# Designing a minibinder for an Ilyonectria ABM domain-containing protein

The target is an ABM domain-containing protein from Ilyonectria.

Target sequence: MGIELPPIPEGEFIIIGTVYAKPEYLEEIKHLMRRSLQLAESEPGVLDLVVSYHPDEPTTFYAYERYTGREAYEKHTASKEFLEFSNCDFFARPPFIKVTQKI

Starting binder sequence: SAAEDEFYDLLIRAPVLGNKARNAGGATEADEAEHESLMRQIEEVSKSLSPDLQQKSEERRASYRADMEALQ

Structure prediction before any mutation:
């Protein structure tokens, strides 16, 4: 399983994503996401990476990811932490992803 | 905590082993040995965890063992 992305614009951009967890693997997928969040803290090209959810819908997560550019995104997504997340079998359905730019 | 982090690191490895064996058409003896070693590590780490996580350890290990047996 992989995550495909629409064309990335030049310069700074934002990923808006939705992650759907299998309920029986909820804590496992949260663990994987937290490891990616921890990695991002050490990556100057990752300007923001926030994953949030509403407590009444505990298996759906919303990601806001802001990158300085394609190189930063490629570095983050080539990491062990990200690859373990993106390749896990804990998704109830494929993640939804939008590539956006700040106005 | 460090022990909870290790517990979840171990838990995420079990489905990876199962998927590898399934994609290869079945579990080898090496796959089964690695899987059993992983189950023992999960059990050992869980002894220092909360009662809720000890119960999760037992349930998950039973589920993963059943999944591996189905691949034999």
């Amino acid at each position: 399983m992989g995550i495909e992305l629409p064309p990335i614009p030049e310069g700074e951009f934002i990923i808006i994503g939705t992650v759907y967890a299998k309920p029986e693997y909820l804590e496992e997928i949260k663990h994987l996401m937290r490891r990616s969040l921890q990695l991002a803290e050490s990556e100057p090209g990752v300007l923001d990476l926030v994953v949030s959810y509403h407590p009444d819908e505990p298996t759906t997560f919303y990601a806001y990811e802001r990158y300085t550019g394609r190189e930063a995104y490629e570095k983050h997504t080539a990491s062990k932490e990200f690859l373990e997340f993106s390749n896990c079998d804990f998704f109830a359905r494929p993640p939804f992803i939008k590539v956006t730019q700040k106005i | 905590s460090a022990a909870e982090d290790e517990f979840y690191d171990l838990l995420i490895r079990a489905p990876v082993l199962g998927n590898k064996a399934r994609n290869a058409g079945g579990a080898t003896e090496a796959d089964e040995a690695e899987h059993e070693s992983l189950m023992r590590q999960i059990e050992e780490v869980s002894k220092s965890l909360s009662p809720d996580l000890q119960q999760k350890s037992e349930e998950r290990r039973a589920s993963y063992r059943a999944d591996m047996e189905a691949l034999q």

All structures and binding effects described here are model predictions, not experimental findings.

## Helix 1 and the target's His31 and Phe90

Each design is compared with the reference, the best design so far, which is initially the starting binder. Its Tyr8, in helix 1, packs against the target's Glu27 and His31. Is Y8K likely to make the binder stickier toward the target?

Result: No, likely less sticky. The model finds no reliable placement for this binder. A flexible, charged lysine probably cannot replace the broad surface of an aromatic ring.

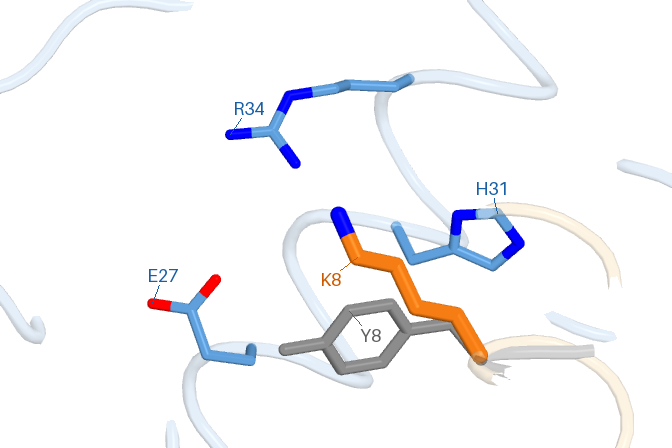
Y8K beside the target's Glu27, His31 and Arg34, with the old side chain in grey, the new one in orange and target residues in blue. Throughout, dashed lines are the polar contacts of just the one model drawn; the description keeps to bonds found in a majority of the models.

The binder's Arg22, farther along helix 1, makes no consistent contact with the target. Does R22K weaken or strengthen the association?

Result: Neither, by prediction, so the reference stays. Lys22 also lacks a lasting contact, although the binder's Ile12 now packs against the target's His31. Keeping a long, positive side chain seems to change little.

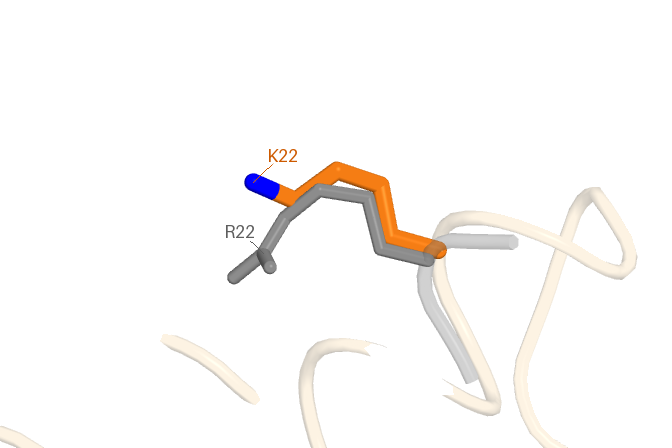
R22K, with no target residue near enough to be drawn.

Pro15 sits within the binder's helix 1, against the target's Phe90. Might P15N make this a weaker binder?

Result: Not weaker; much stronger, the model predicts, and this design becomes the reference. Asn15 still packs against Phe90, and also rests on the target's Asp89 and hydrogen-bonds to its backbone. The binder's Ile12 gains contact with the target's His31. Asparagine offers a hydrogen-bond donor that proline lacks, and removing proline may also let the helix form more regularly.

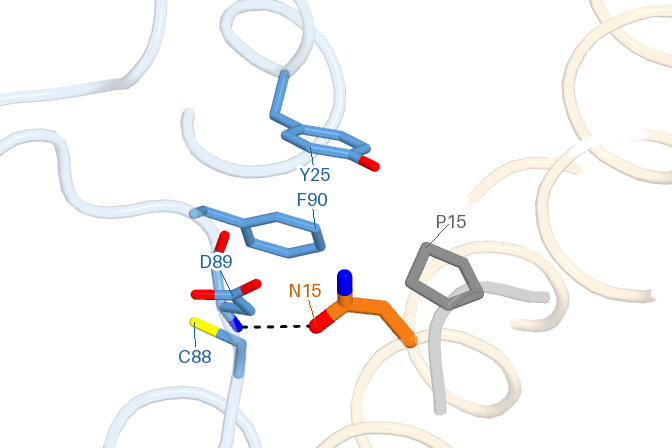
P15N with the target's Tyr25, Cys88, Asp89 and Phe90.

## Around the target's Glu28 and Arg35

Arg60, in the binder's helix 3, forms a salt bridge with the target's Glu28, hydrogen-bonds to the backbone of Glu24 and packs against Tyr25. Does R60N favour binding or disfavour it?

Result: It is predicted to disfavour binding strongly. Asn60 holds none of these contacts, and the binder shifts on the target. Asparagine probably lacks both the reach and the charge this acidic patch calls for.

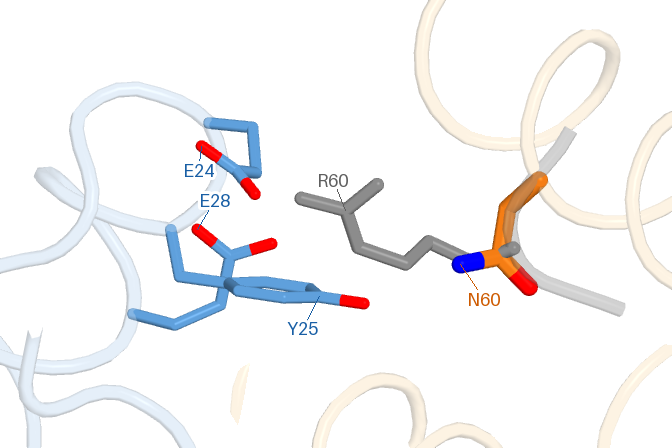
R60N with the target's Glu24, Tyr25 and Glu28.

The binder's Leu11, in helix 1, also lies against the target's Glu28. Is L11Y likely to make the binder stickier?

Result: No, likely far less sticky. Tyr11 keeps the packing and adds a hydrogen bond to Glu28, while the binder's Arg13 comes near the target's like-charged Lys80. The larger ring may disturb how the helix sits, at a cost the new bond does not repay.

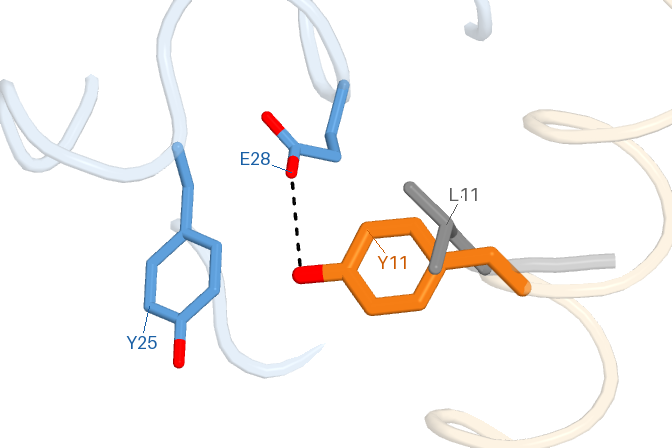
L11Y with the target's Tyr25 and Glu28.

In helix 1, the binder's Asp9 packs against and hydrogen-bonds to the target's His31, and forms a salt bridge with Arg35. The binder's Arg13 only grazes the target's Glu84, and its Asn23 has no stable partner. Do D9S, R13E and N23Q together weaken or strengthen the association?

Result: They weaken it greatly in the model. Ser9 keeps a hydrogen bond to His31 but loses the packing and the salt bridge, and neither Glu13 nor Gln23 settles against the target. The lost bridge is a plausible cause, though this design cannot separate the mutations.

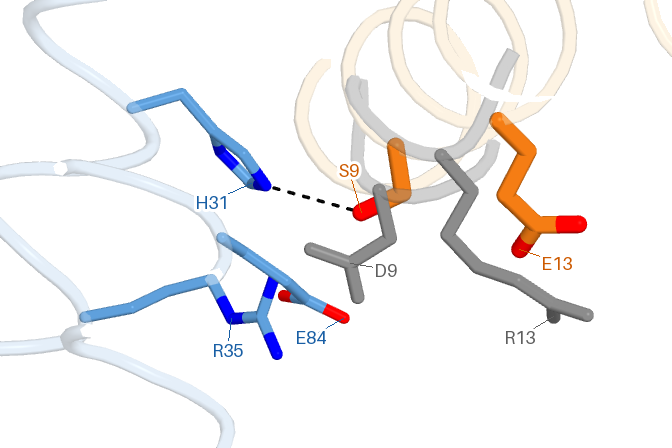
D9S and R13E with the target's His31, Arg35 and Glu84.

Would D9Q alone, replacing the binder's aspartate that holds the target's His31 and Arg35, make a weaker binder?

Result: Yes, a much weaker one is predicted. Gln9 merely brushes both residues. It is neutral and longer than aspartate, which suggests that charge, length or both matter here.

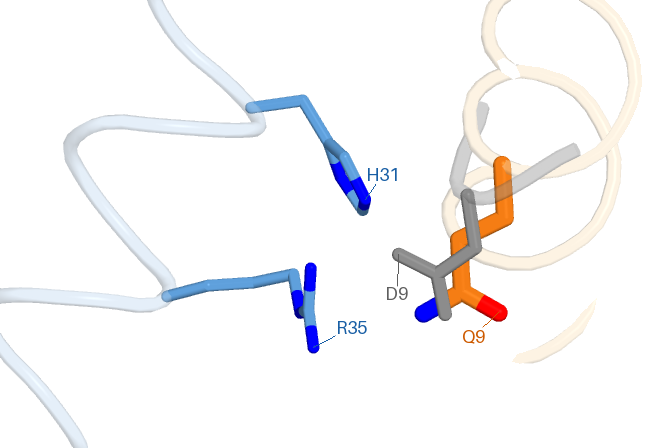
D9Q with the target's His31 and Arg35.

The binder's Leu11 packs against the target's Glu28, and Lys56 in helix 3 forms a salt bridge with the same residue. In this reference, the binder's Arg22 lightly touches the target's Asp89. Do L11F, R22Q and K56Q favour binding or disfavour it?

Result: The prediction is strongly unfavourable. None of the new side chains keeps a regular contact. Losing both packing and a charged partner at Glu28 could explain this, but the loss near Asp89 may contribute too.

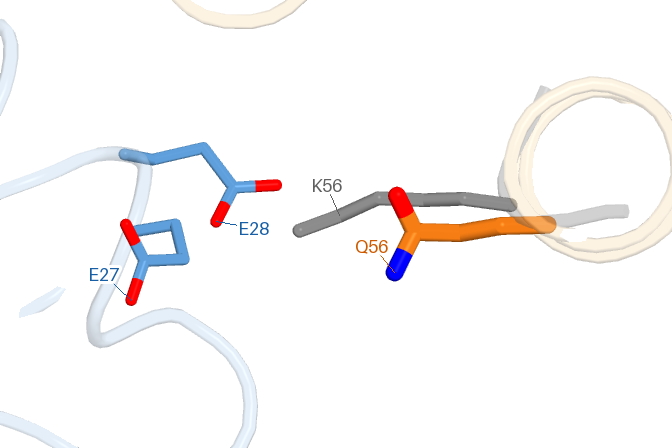
K56Q with the target's Glu27 and Glu28.

## Helix 1 along the target's Lys80 to Asp89

The binder's Val16 nestles against the target's Glu84, Asn87 and Cys88. Is V16S likely to make the binder stickier?

Result: No, likely less sticky. Ser16 loses this packing, probably because it is too small and polar to fill the space.

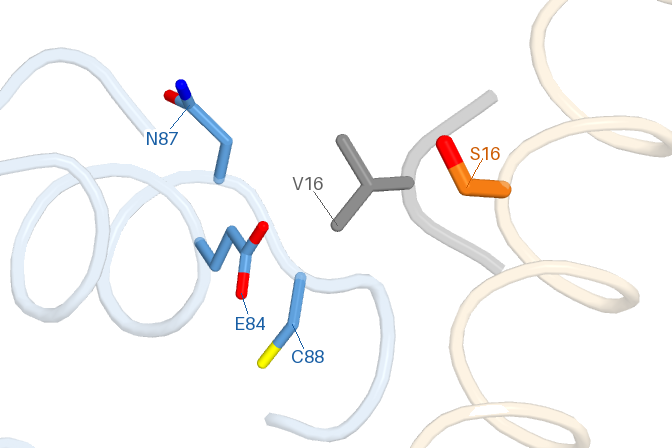
V16S with the target's Glu84, Asn87 and Cys88.

Does R22L, which replaces the binder's arginine that skims the target's Asp89, weaken or strengthen the association?

Result: It is predicted to weaken it greatly. Leu22 finds no lasting partner, and the binder moves to a different position. So faint a contact hardly explains the size of the loss. Since lysine was tolerated in the starting binder, a positive charge near Asp89 may be what helps.

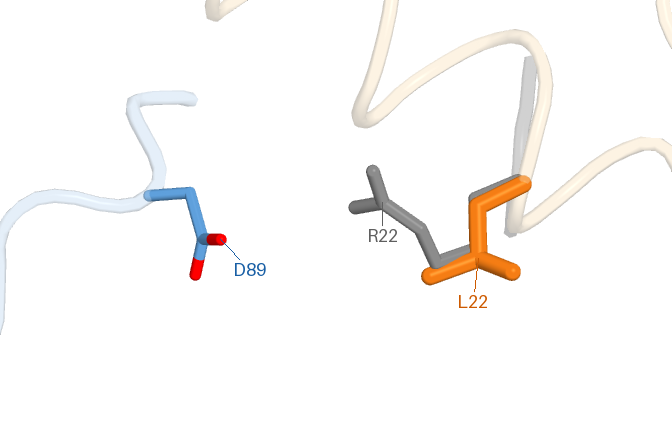
R22L with the target's Asp89.

The binder's Asn23 has no regular contact, its Arg60 engages the target's Glu24, Tyr25 and Glu28, and its Tyr64, also in helix 3, just reaches Tyr25. Might N23S, R60M and Y64E make a weaker binder?

Result: Yes, weaker by prediction. Met60 retains the packing on Tyr25 but neither polar interaction. Ser23 stays unengaged and Glu64 only grazes Tyr25, while the binder's Arg22 gains a salt bridge with the target's Asp89. Methionine may supply some of arginine's reach without its charge, though its effect is not isolated.

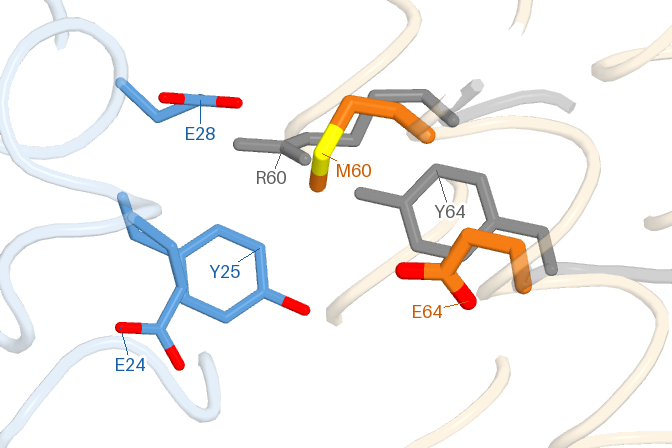
R60M and Y64E with the target's Glu24, Tyr25 and Glu28.

Does N23E, at a helix 1 position of the binder with no steady hold on the target, favour binding or disfavour it?

Result: It disfavours binding in the model. Glu23 gains a hydrogen bond to the backbone of the target's Met1, so the contacts do not explain the decline. A bond to a possibly mobile chain end may be worth little.

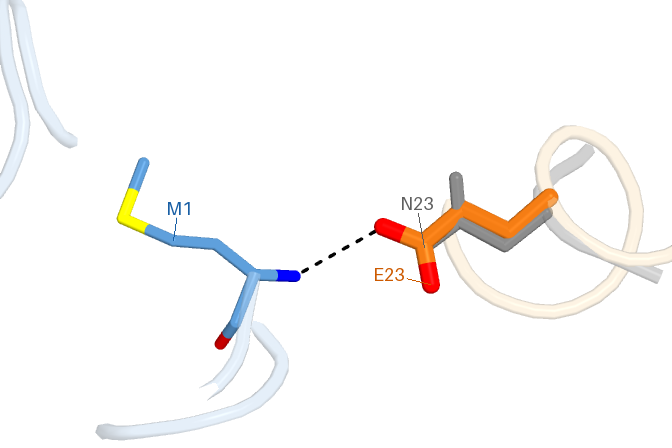
N23E with the target's Met1.

The binder's Arg13 brushes the target's Glu84, while Gly18 in helix 1 and Ser50 in a loop make no consistent contact. Are R13E, G18L and S50P likely to make the binder stickier?

Result: Yes, likely stickier, and all three are carried into the new reference. Glu13 forms a salt bridge with the target's Lys80, although it also lies near the like-charged Glu84. Leu18 and Pro50 remain unengaged, but might steady the helix and stiffen the loop. No single mutation can take the credit, and R13E formed no such bridge when combined with D9S and N23Q.

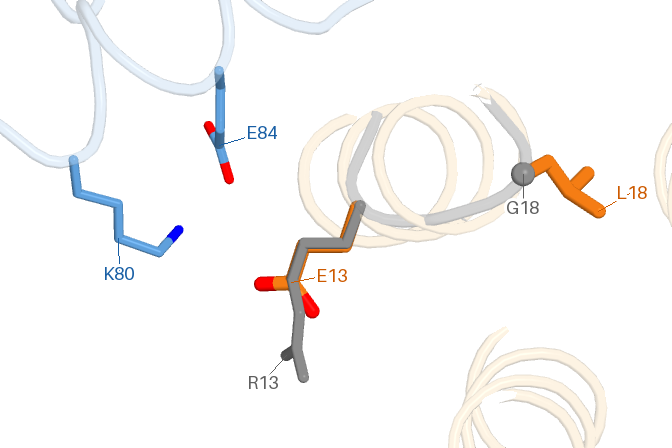
R13E and G18L with the target's Lys80 and Glu84.

## The helix 1 face and neighbouring helix 3

The binder's Tyr8 now packs against the target's Glu27, Glu28 and His31. Its Asp9 holds the target's His31 and Arg35, and its Glu13 pairs with Lys80. Do Y8F, D9E and E13T weaken or strengthen the association?

Result: They are expected to weaken it greatly, so the reference stays. Phe8 preserves the ring's packing, but Glu9 only rests against His31 and Arg35, without the hydrogen bond or salt bridge. Thr13 loses the target's Lys80 and scarcely reaches Glu84. The lost polar contacts are the likeliest cause, and negative charge alone seems insufficient at position 9.

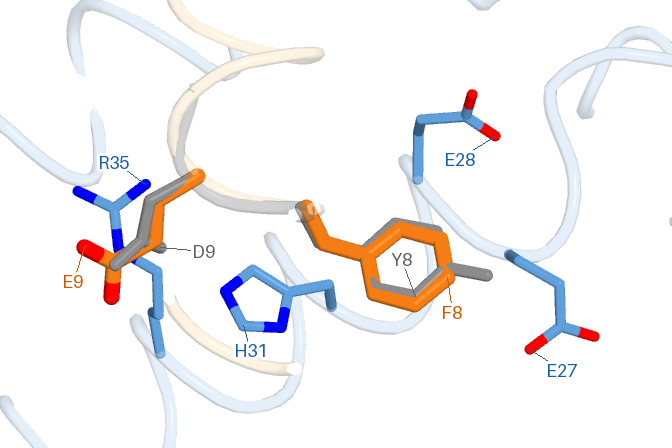
Y8F and D9E with the target's Glu27, Glu28, His31 and Arg35.

The binder's Tyr8, Leu11 and Arg60 all meet the target's Glu28, with Tyr8 also touching Glu27 and His31, and Arg60 holding Glu24 and Tyr25. Would Y8H, L11R and R60S make a weaker binder?

Result: Yes, far weaker in the prediction. His8 packs against Glu27 and His31 and hydrogen-bonds to Glu28. Ser60 loses its contacts, while Arg11 takes over the links to Glu24, Tyr25 and Glu28. Elsewhere, the binder's Asp9 gains packing on His31 as Ile12 loses it, and its Asn19 loses a hydrogen bond to the backbone of the target's Cys88. Supplying the arginine from helix 1 may leave the binder seated differently.

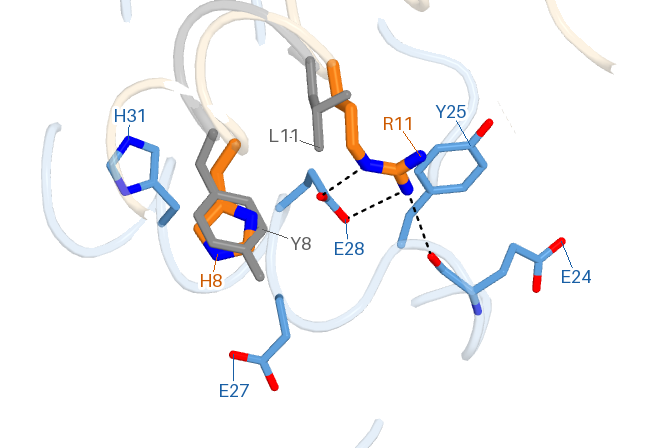
Y8H and L11R with the target's Glu24, Tyr25, Glu27, Glu28 and His31.

The binder's Ile12 lies at the centre of the interface, against the target's Glu28, His31, Leu32, Glu84 and Phe90. Nearby, its Asp9 binds His31 and Arg35, and its Leu11 rests on Glu28. Do D9Q, L11G and I12M favour binding or disfavour it?

Result: They heavily disfavour predicted binding, and no trustworthy bound structure emerges. D9Q was already damaging alone in the previous reference. Glycine removes a packing side chain and may loosen the helix, while the effect of methionine cannot be separated.

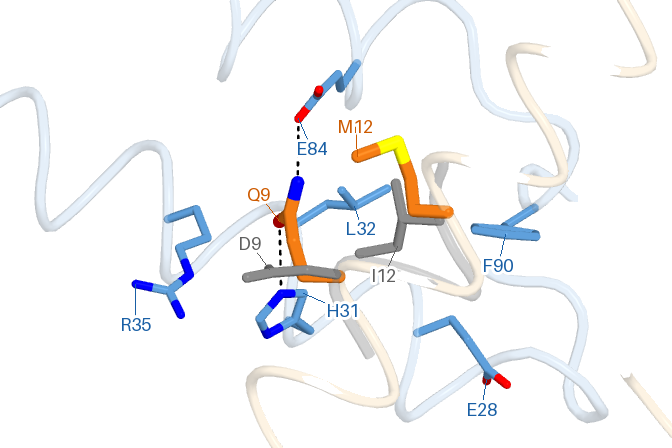
I12M and D9Q with the target's Glu28, His31, Leu32, Arg35, Glu84 and Phe90.

The binder's Tyr8 covers the target's Glu27, Glu28 and His31, its Asp9 engages His31 and Arg35, and its Asn15 meets Asp89 and Phe90. Are Y8F, D9I and N15F likely to make the binder stickier?

Result: No, likely much less sticky, and the model cannot place the binder with confidence. None of the new side chains can form conventional hydrogen bonds, so the polar links at positions 9 and 15 are presumably lost.

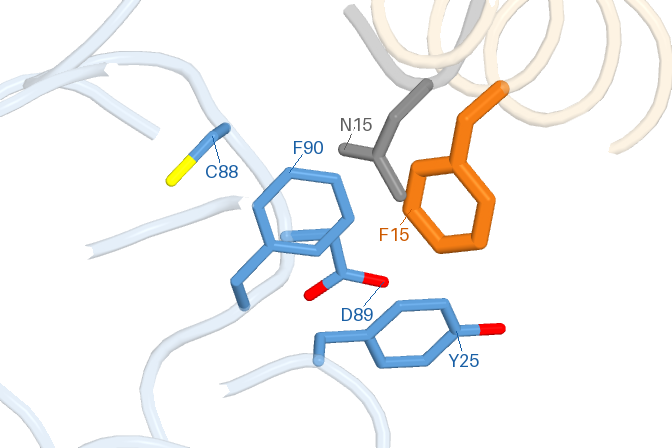
N15F with the target's Tyr25, Cys88, Asp89 and Phe90.

The binder's Tyr64 makes only glancing contact with the target's Tyr25. Does Y64I weaken or strengthen the association?

Result: Neither, according to the model, and the reference is kept. Ile64 has no lasting contact, which suggests the ring contributes little. The binder's Asn15 also loses its contacts with the target's Asp89, and its Asn19 loses the bond to Cys88. The contacts do not explain why this costs so little, a reason for caution in crediting those bonds.

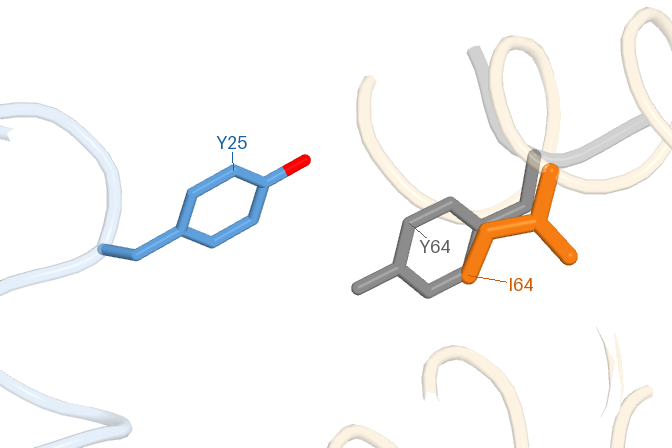
Y64I with the target's Tyr25.

## What this target wants from a binder

The best design carries R13E, P15N, G18L and S50P. It is predicted to bind far better than the starting binder, with a confidently modelled interface.

Final binder sequence: SAAEDEFYDLLIEANVLLNKARNAGGATEADEAEHESLMRQIEEVSKSLPPDLQQKSEERRASYRADMEALQ

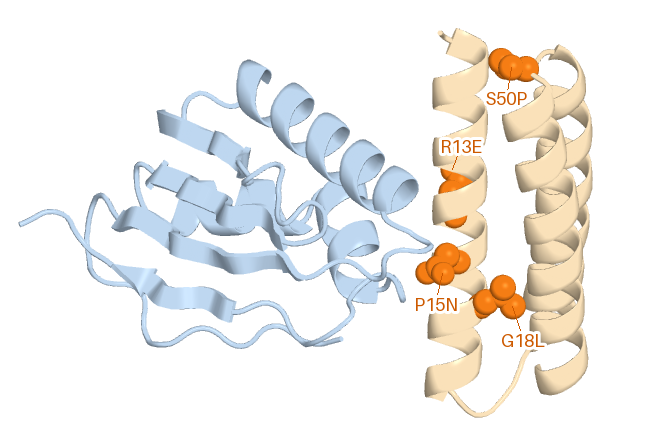
The final complex, with the target in pale blue, the binder in pale orange and side chains that differ from the start as orange spheres.

The predictions favour a binder whose helix 1 lays a compact packing surface between polar anchors. Ile12 forms the centre, against the target's Leu32 and Phe90, although it was never changed alone. Around it, the binder does best with an aromatic ring at position 8 over the target's Glu27 and His31, leucine at 11 against Glu28, and valine at 16 against Glu84, Asn87 and Cys88.

Among the binder's polar residues, the predictions favour a short, acidic Asp9 for the target's His31 and Arg35, and asparagine rather than proline at 15 beside Asp89 and Phe90. The binder's Asn19 adds hydrogen bonds to the backbone of the target's Asn87 and Cys88. From helix 3, the long, positive Arg60 suits the target's Glu24, Tyr25 and Glu28, with the binder's Lys56 also pairing with Glu28. A positive residue at binder position 22 appears worth keeping, while Glu13, Leu18 and Pro50 are supported only as a group.

The predictions argue against replacing the binder's Asp9, removing the charge at position 60, or introducing lysine at 8, tyrosine at 11, serine at 16, leucine at 22 or glutamate at 23. An extra hydrogen bond does not by itself improve predicted binding, especially if it risks disturbing the existing fit.